A phenylalanine on one of the target's helices offers a broad aromatic ring in a site rich in polar and charged side chains. The target is a PIN domain-containing protein from a Micrarchaeota archaeon, and the binder is a nanobody. Every structure and every change in binding described here comes from computation, not from laboratory measurement.

Target sequence: MRKVLLDTNFLLVPYQFKVDIFTQVEELLEQAHAFIVPSGVIRELENLAKGKGKEGAAARFGIKLIRHHNPEKVESSGNVDDWILSYAKETGAIVATNDRKLRVKLKKNNVKVISLLSRSRVGVV

Starting nanobody: DVQLVESGGGLVNPGGSLRLSCAASGRTFSIFTMGWFRQAPGKEREFVVAIDAFGSTKDAVSLEGRFTISRDNAKNTVYLQINSLRPEDTAVYYCASGLVLLISGSSDAERYDYWGQGTLVTVSS

This is the structural model for those sequences.
């Protein structure tokens, strides 16, 4: 089963743009897959959720979506971006992220990346 | 590809005001966070202000609210209003765009995908 790893900023998209990322990723991928959320990503969401404003609200909503969809949670350590890169290289996981710094590293290592493409769609980049 | 072109720079007296523009072309402007950075001679590029796709803004606290960003999605244009200009505001001002979190990432220049060539603002002493 192919794995899709969800990064912090990608989990903000459902609130920010009213996009169902889970449904859209399922439609984008033609095979069965499992969603993964690293523990480092959960911690980043929890920190963002403490904040005022729309980003904090988006993080709180992202946490609710994680509870609802119950993706596989994987213990991560150290720098979250470095861990994500290593995990994706070793497992062949697809990474869903909007972050440029991480995307550049992933693409250099032939990791498939999904990002926001428009106000209504995610897709492979 | 996205191209960003800044305009509106020039020579101004201390205490004056100036409005910079950043015209975007290429892919959809409306999903990007837009940022303004500046670089004074001999100094590192520094964050000035950003506006996300939803109109929320974050500015550098050290600039004391003298810099106001706005966006016009219909014209694919971002504006920087600079008030109460001081000689220390003399710098090249750069427009940048990317899928960047407003609160946690907008001050990090490495997170922005696209950059303009810059426009020079000189405040006479």
């Amino acid at each position: 089963m192919r794995k899709v790893l969800l990064d912090t900023n990608f989990l903000l998209v459902p609130y920010q743009f009213k996009v169902d990322i889970f449904t859209q990723v399922e439609e984008l991928l033609e095979q069965a897959h499992a969603f993964i959320v690293p523990s480092g990503v959960i911690r980043e969401l929890e920190n963002l959720a403490k904040g005022k404003g729309k980003e904090g609200a988006a993080a709180r909503f992202g946490i609710k979506l994680i509870r609802h969809h119950n993706p596989e949670k994987v213990e991560s350590s150290g720098n979250v971006d470095d861990w994500i890169l290593s995990y994706a290289k070793e497992t062949g996981a697809i990474v869903a992220t909007n972050d440029r710094k991480l995307r550049v590293k992933l693409k250099k290592n032939n990791v498939k990346v999904i990002s926001l493409l428009s106000r209504s769609r995610v897709g492979v980049v | 590809d996205v191209q960003l072109v800044e305009s509106g720079g020039g020579l101004v007296n201390p205490g004056g005001s100036l409005r910079l523009s950043c015209a975007a072309s290429g892919r959809t402007f409306s999903i990007f966070t837009m940022g303004w950075f500046r670089q004074a001679p001999g100094k590192e590029r520094e964050f000035v202000v950003a506006i996300d796709a939803f109109g929320s803004t974050k500015d550098a606290v050290s600039l004391e609210g003298r810099f106001t960003i706005s966006r016009d999605n219909a014209k694919n244009t971002v504006y920087l209003q600079i008030n109460s200009l001081r000689p220390e505001d003399t710098a090249v001002y750069y427009c940048a765009s990317g899928l960047v979190l407003l609160i946690s990432g907008s001050s990090d220049a490495e997170r922005y995908d696209y950059w303009g060539q810059g426009t020079l603002v000189t405040v006479s002493s």

Numbering runs sequentially along each chain, with no antibody scheme. The phenylalanine is the target's Phe17, and the nanobody initially meets it with Ile31 of CDR1 and with Ala53 and Phe54 of CDR2. CDR3 stretches from the target's Glu55, past its Asn9 and Asn98, to a charged patch made of its Asp99, Arg100, Lys101 and Arg103. Each trial alters the best design so far, called the parent, and is judged against it.

The first trial puts glutamine in place of Val100 in CDR3, and predicted affinity rises. Valine makes no lasting contact. The longer glutamine lies against the target's Asn9, Asn98 and Leu116 and hydrogen-bonds to Gln16, Asn98 and the backbone of Asn9. Nearby contacts shift too, with the binder's Leu101 leaving the target's Asn9 and Leu12. An amide can both donate and accept hydrogen bonds, which probably suits these amide-rich surroundings. The variant becomes the parent.

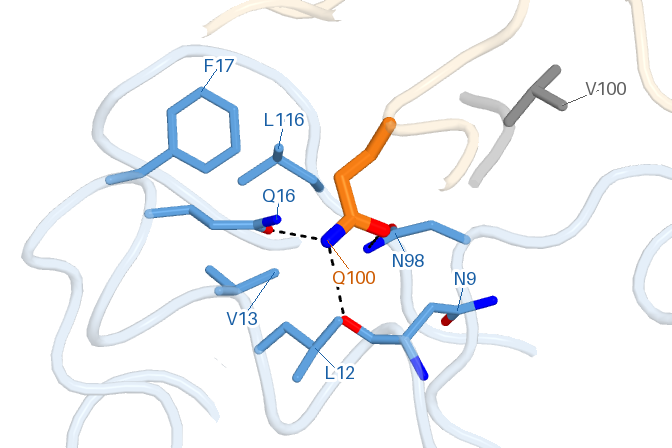
Glutamine (orange) in place of Val100 (gray), with the old binder laid onto the new pose and target residues including Asn9, Gln16 and Asn98 in blue. Each close-up shows one of several predicted models, with close polar atoms joined by dashes; some don't hold up in repeat predictions, and the text doesn't count them.

With arginine in place of Ile103 in CDR3, the modelled interface deteriorates sharply. Isoleucine hydrogen-bonds through its backbone to the target's Glu55, whereas the variant has no reliable pose. A positive charge near a glutamate looks attractive, but it does not help in this parent, and the contacts do not say why.

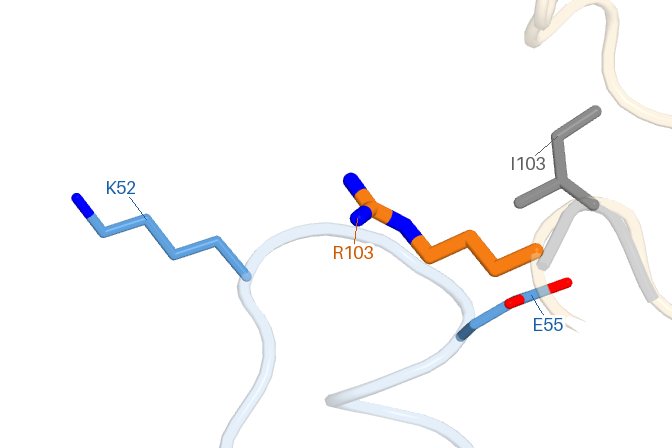
Arginine in place of Ile103, with the target's Lys52 and Glu55.

Isoleucine in place of Arg27 in CDR1 raises predicted affinity. The arginine only grazes the target's Leu117, and isoleucine has no persistent contact at all. Far along the chain, the binder's Ser104 gains a backbone hydrogen bond to the target's Glu55. The benefit may be indirect, since contacts at position 27 do not explain it. This change is kept.

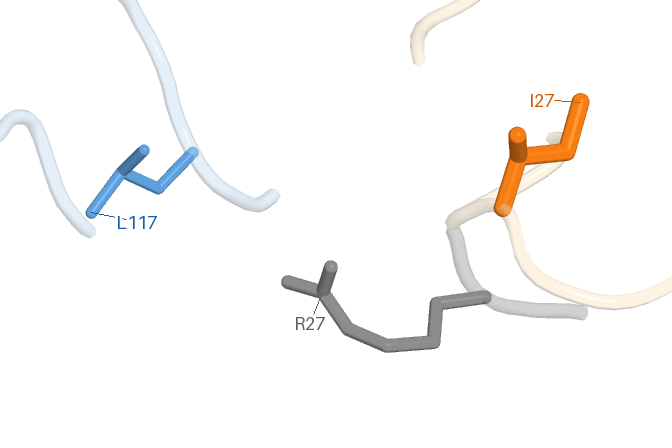
Isoleucine in place of Arg27, with the target's Leu117.

When lysine takes the place of Arg111 in CDR3, predicted affinity falls. Both side chains form a salt bridge with the target's Asp99, but arginine also lies against the target's Lys101, despite their like charges. Lysine loses that contact, which suggests that arginine's broad, flat tip contributes shape as well as charge. Arginine stays.

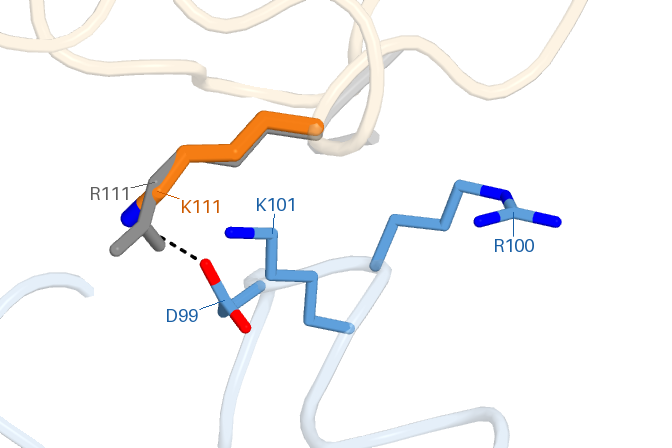
Lysine in place of Arg111, with the target's Asp99, Arg100 and Lys101.

Leucine in place of Gln100 in CDR3 brings a steep fall in predicted affinity. Leucine touches the target's Phe17, Asn98 and Leu116, but its side chain cannot reproduce glutamine's hydrogen bonds to Asn9, Gln16 and Asn98. With both valine and leucine doing worse than glutamine, this position appears to need polar bonding more than hydrophobic bulk.

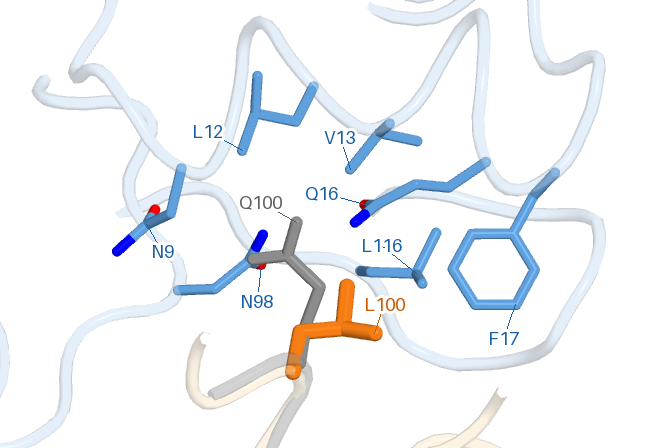
Leucine in place of Gln100, with target residues including Asn9, Gln16, Phe17, Asn98 and Leu116.

The next trial has glycine in place of Asp113 in CDR3, and the modelled interface deteriorates severely. Aspartate rests against the target's Arg100 and forms a salt bridge with the target's Arg103. The variant cannot be placed with confidence, plausibly because glycine removes the negative charge facing those arginines and also loosens the loop.

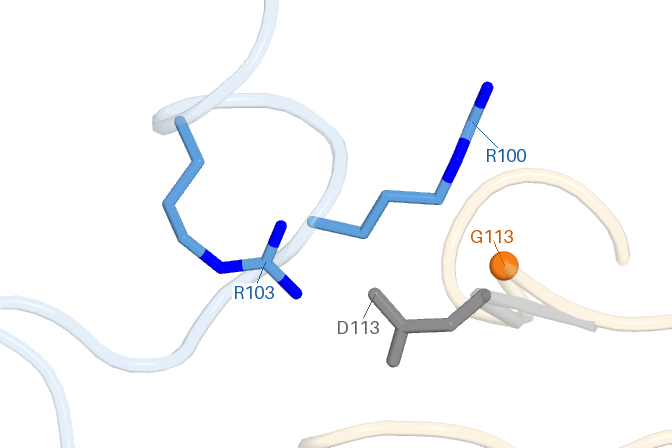
Glycine in place of Asp113, with the variant laid onto the earlier pose beside the target's Arg100 and Arg103.

With glycine in place of Asp52 in CDR2, predicted affinity drops a long way. The aspartate sits close to the target's Glu55, so removing it might be expected to relieve repulsion, yet no dependable pose emerges. The contacts do not account for this. Aspartate may support the loop's shape, or glycine may allow too much movement.

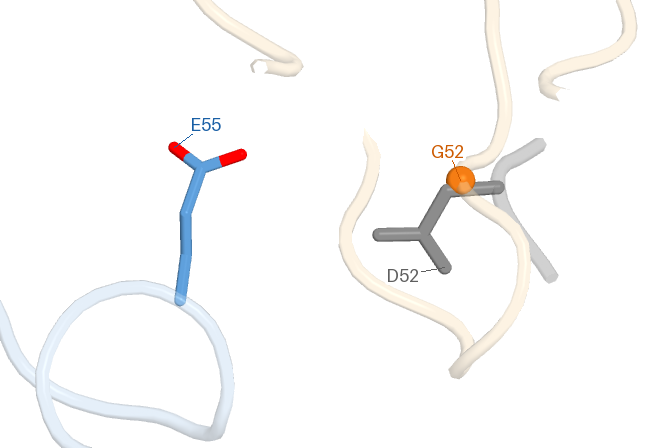
Glycine in place of Asp52, with the target's Glu55.

Tyrosine in place of Phe54 in CDR2, together with isoleucine in place of Leu102 in CDR3, makes the modelled interface deteriorate greatly. Phenylalanine contacts the target's Gln16, Phe17 and Lys54. Tyrosine leaves Phe17, adds Glu55 and Ala58, and hydrogen-bonds to the backbone of Leu12. At binder position 102, isoleucine keeps the target's Leu12 and trades Glu55 for Thr8, Asn9 and Leu48.

Meanwhile, hydrogen bonds disappear between the binder's Ser30 and the target's Arg119, and between the binder's Ser104 and the target's Glu55. New contacts can evidently come at a cost elsewhere, though neither change can be blamed alone.

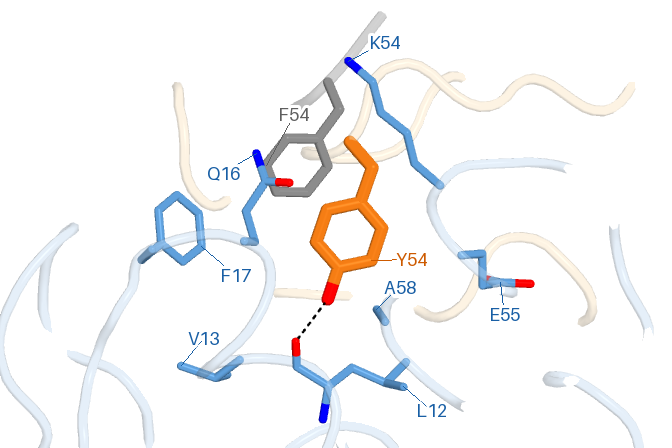
Tyrosine in place of Phe54, with target residues including Leu12, Gln16, Phe17, Lys54 and Glu55.

Phenylalanine in place of Ser30 in CDR1 lowers predicted affinity drastically. Serine's backbone hydrogen-bonds to the target's Arg119, and the variant's position on the target is uncertain. Phenylalanine has the same backbone atoms, so the trouble may be that its large ring does not fit where the small serine does.

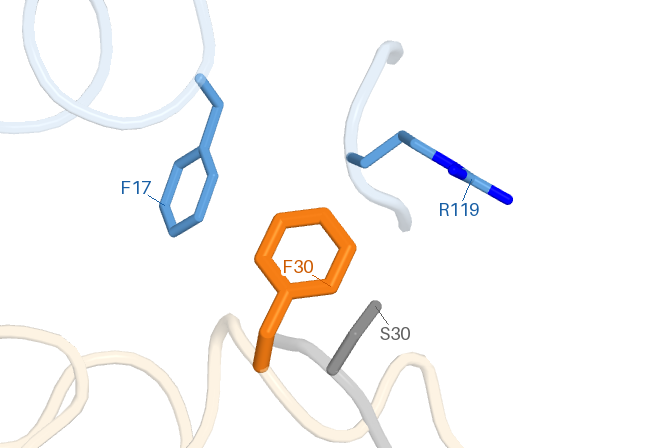
Phenylalanine in place of Ser30, with the target's Phe17 and Arg119.

With isoleucine in place of Leu99 in CDR3, the modelled interface deteriorates badly. Leucine nestles against the target's Asn98, while its isomer yields no trustworthy pose. The two have the same size and similar hydrophobicity, but isoleucine branches closer to the backbone, which points to a requirement for shape.

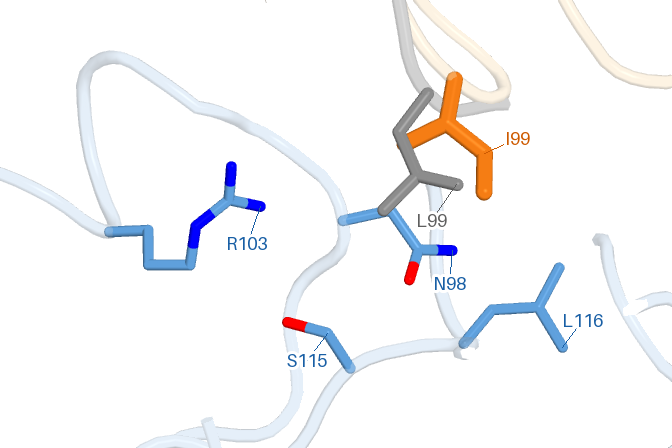
Isoleucine in place of Leu99, with the target's Asn98, Arg103, Ser115 and Leu116.

Asparagine in place of Leu99 sends predicted affinity far down. The leucine's contact with the target's Asn98 again gives way to an unresolved pose. Asparagine branches at the same point as leucine but is polar, so a similar outline seems insufficient without a nonpolar surface.

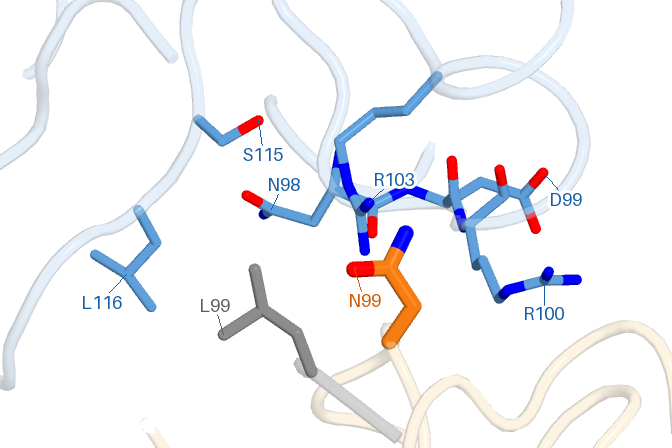
Asparagine in place of Leu99, with the variant laid onto the earlier pose near the target's Asn98, Asp99 and Leu116.

With valine in place of Ala53 in CDR2, the modelled interface improves. Alanine hardly reaches the target's Phe17, whereas valine sits against the ring, probably filling a small hydrophobic gap. The binder's Phe54 exchanges the target's Phe17 for Tyr15, and its Gln100 settles against the target's Gln16. The gain comes despite lost backbone hydrogen bonds from the binder's Ser30 and Ser104, and valine is carried forward.

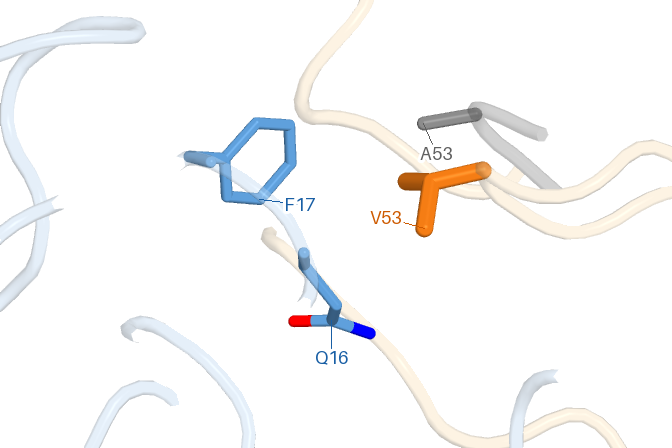
Valine in place of Ala53, with the target's Gln16 and Phe17.

A trial in CDR3 combines tryptophan in place of Asp108 with lysine in place of Glu110, and predicted affinity falls heavily. Both acidic residues form salt bridges with the target's Lys101, and Glu110 also hydrogen-bonds through its backbone to the target's Arg100. The variant has no credible pose. Removing both negative charges and adding a positive one probably mismatches this basic patch, although the two effects cannot be separated.

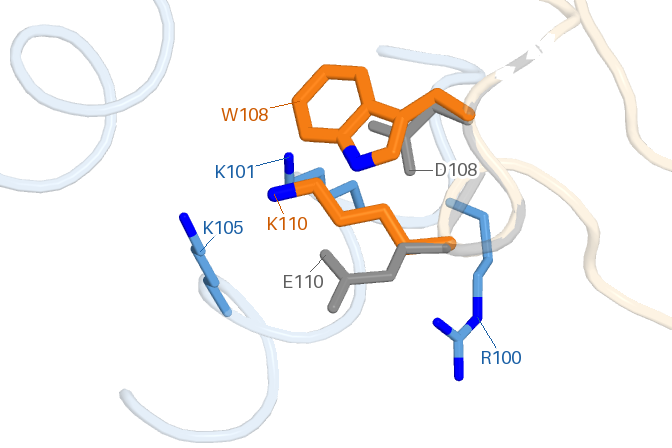
Tryptophan in place of Asp108 and lysine in place of Glu110, with the variant laid onto the earlier pose beside the target's Arg100, Lys101 and Lys105.

Leucine in place of Asp113 causes the modelled interface to deteriorate steeply. Aspartate touches the target's Arg100 and pairs with the target's Arg103, while the leucine variant finds no settled placement. Since a bulky replacement fares poorly just as glycine does, the missing negative charge is the likeliest common cause.

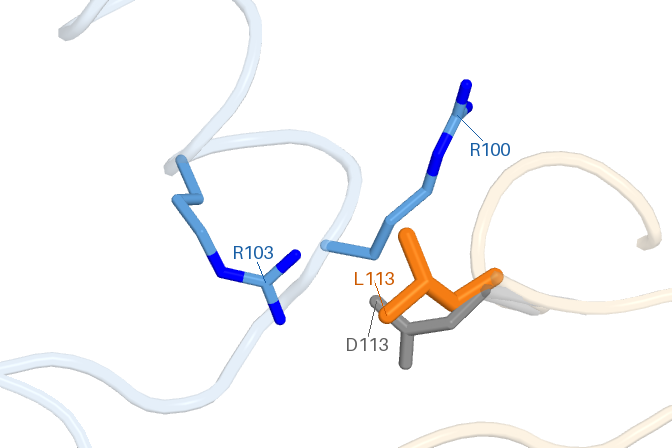
Leucine in place of Asp113, with the variant laid onto the earlier pose beside the target's Arg100 and Arg103.

With leucine in place of Phe54 in CDR2 and arginine in place of Ile103 in CDR3, predicted affinity rises. Leucine keeps phenylalanine's contacts with the target's Tyr15, Gln16 and Lys54, gives up Ala58, and adds a backbone hydrogen bond to Lys54. Where isoleucine now only brushes the target's Glu55, arginine bonds to it through the backbone, without a salt bridge. The binder's Asp52 also no longer lies close to that glutamate.

Both changes enter the parent. The same arginine does very poorly alone in an earlier parent, so its effect appears to depend on context, but that does not establish which change brings the gain here.

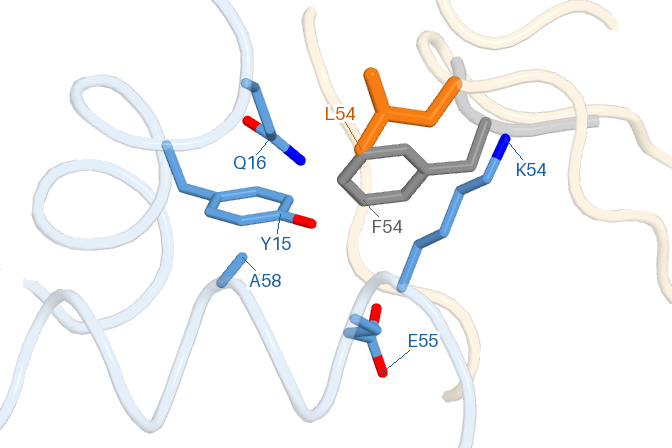
Leucine in place of Phe54, with the target's Tyr15, Gln16, Lys54, Glu55 and Ala58.

Tyrosine in place of Leu99 and asparagine in place of Arg103, both in CDR3, produce a large fall in predicted affinity. In the parent, leucine meets the target's Asn98 and arginine's backbone bonds to the target's Glu55. The variant gives no firm pose. Tyrosine is suspect, given the earlier results at position 99, but asparagine may contribute too.

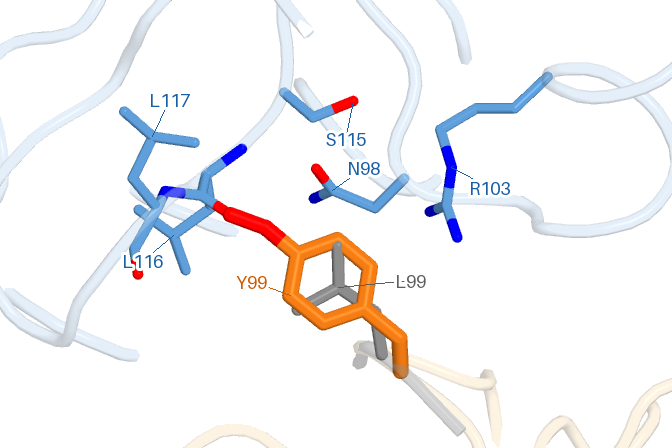
Tyrosine in place of Leu99, with target residues including Asn98, Ser115 and Leu116.

With methionine in place of Leu99, the modelled interface deteriorates by a wide margin. Methionine keeps the contact with the target's Asn98 and adds Leu116, while the binder's Leu102 loses touch with the target's Leu12. The unbranched, flexible side chain may seat CDR3 less well, though these small contact differences hardly explain so large a loss.

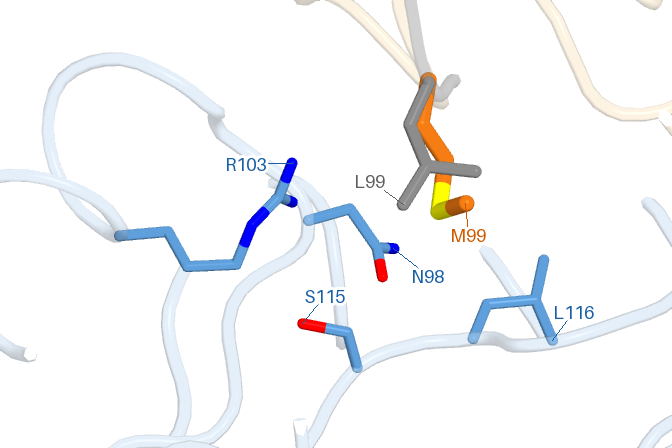
Methionine in place of Leu99, with the target's Asn98, Arg103, Ser115 and Leu116.

Phenylalanine in place of Leu99 cuts predicted affinity sharply. Where leucine fits against the target's Asn98, the aromatic variant has no convincing pose. As with isoleucine and methionine, being hydrophobic is not enough, and the position seems to select for leucine's particular size and branching.

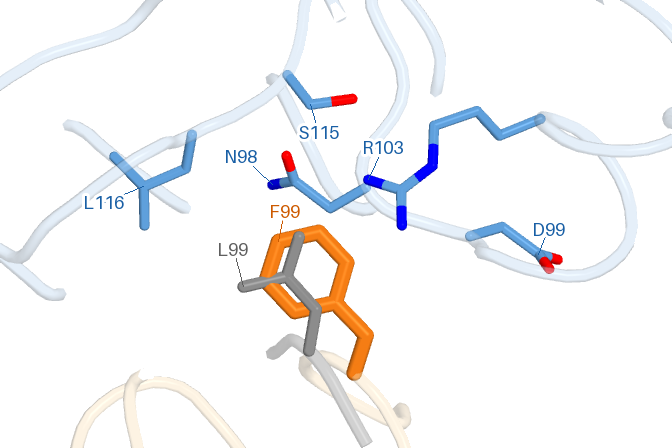
Phenylalanine in place of Leu99, with target residues including Asn98, Asp99 and Leu116.

The best design overall carries isoleucine in place of Arg27, valine in place of Ala53, leucine in place of Phe54, glutamine in place of Val100 and arginine in place of Ile103. Its predicted affinity is far above that of the starting nanobody, and its interface is modelled with confidence.

Final nanobody: DVQLVESGGGLVNPGGSLRLSCAASGITFSIFTMGWFRQAPGKEREFVVAIDVLGSTKDAVSLEGRFTISRDNAKNTVYLQINSLRPEDTAVYYCASGLQLLRSGSSDAERYDYWGQGTLVTVSS

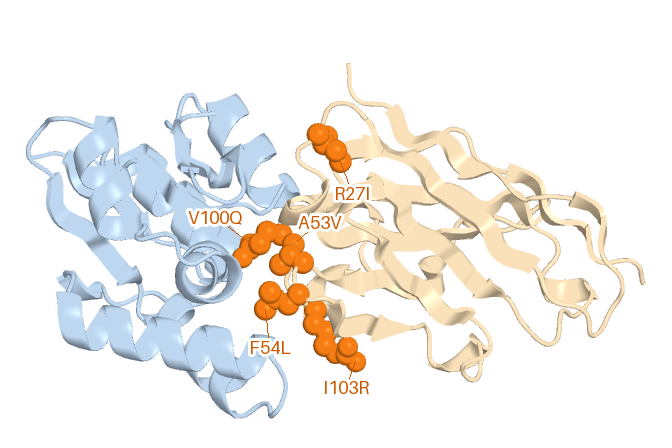
The whole final complex, with the target pale blue, the binder pale orange and the side chains that differ from the start as orange spheres.

Against this target, the predictions favor a CDR3 with leucine at position 99, beside the target's Asn98, and a hydrogen-bonding glutamine at 100, among the target's Asn9, Gln16 and Asn98. They also favor matched charges, with the binder's Asp113 facing the target's Arg103, its Asp108 and Glu110 facing Lys101, and its Arg111 facing Asp99.

Around the target's Phe17, the preferred design uses compact hydrophobic side chains, the binder's Ile31 and Val53, while its small Ser30 bonds to the target's Arg119. The binder's Leu54 and Arg103, near the target's Lys54 and Glu55, are supported only as a pair, and its Ile27 helps without steady contact.

The changes to avoid in the binder, according to the predictions, are removing the acids that face the basic patch, making position 100 nonpolar, putting a large ring at 30, or putting glycine at 52. Even conservative replacements for its Leu99 and Arg111 lower predicted affinity.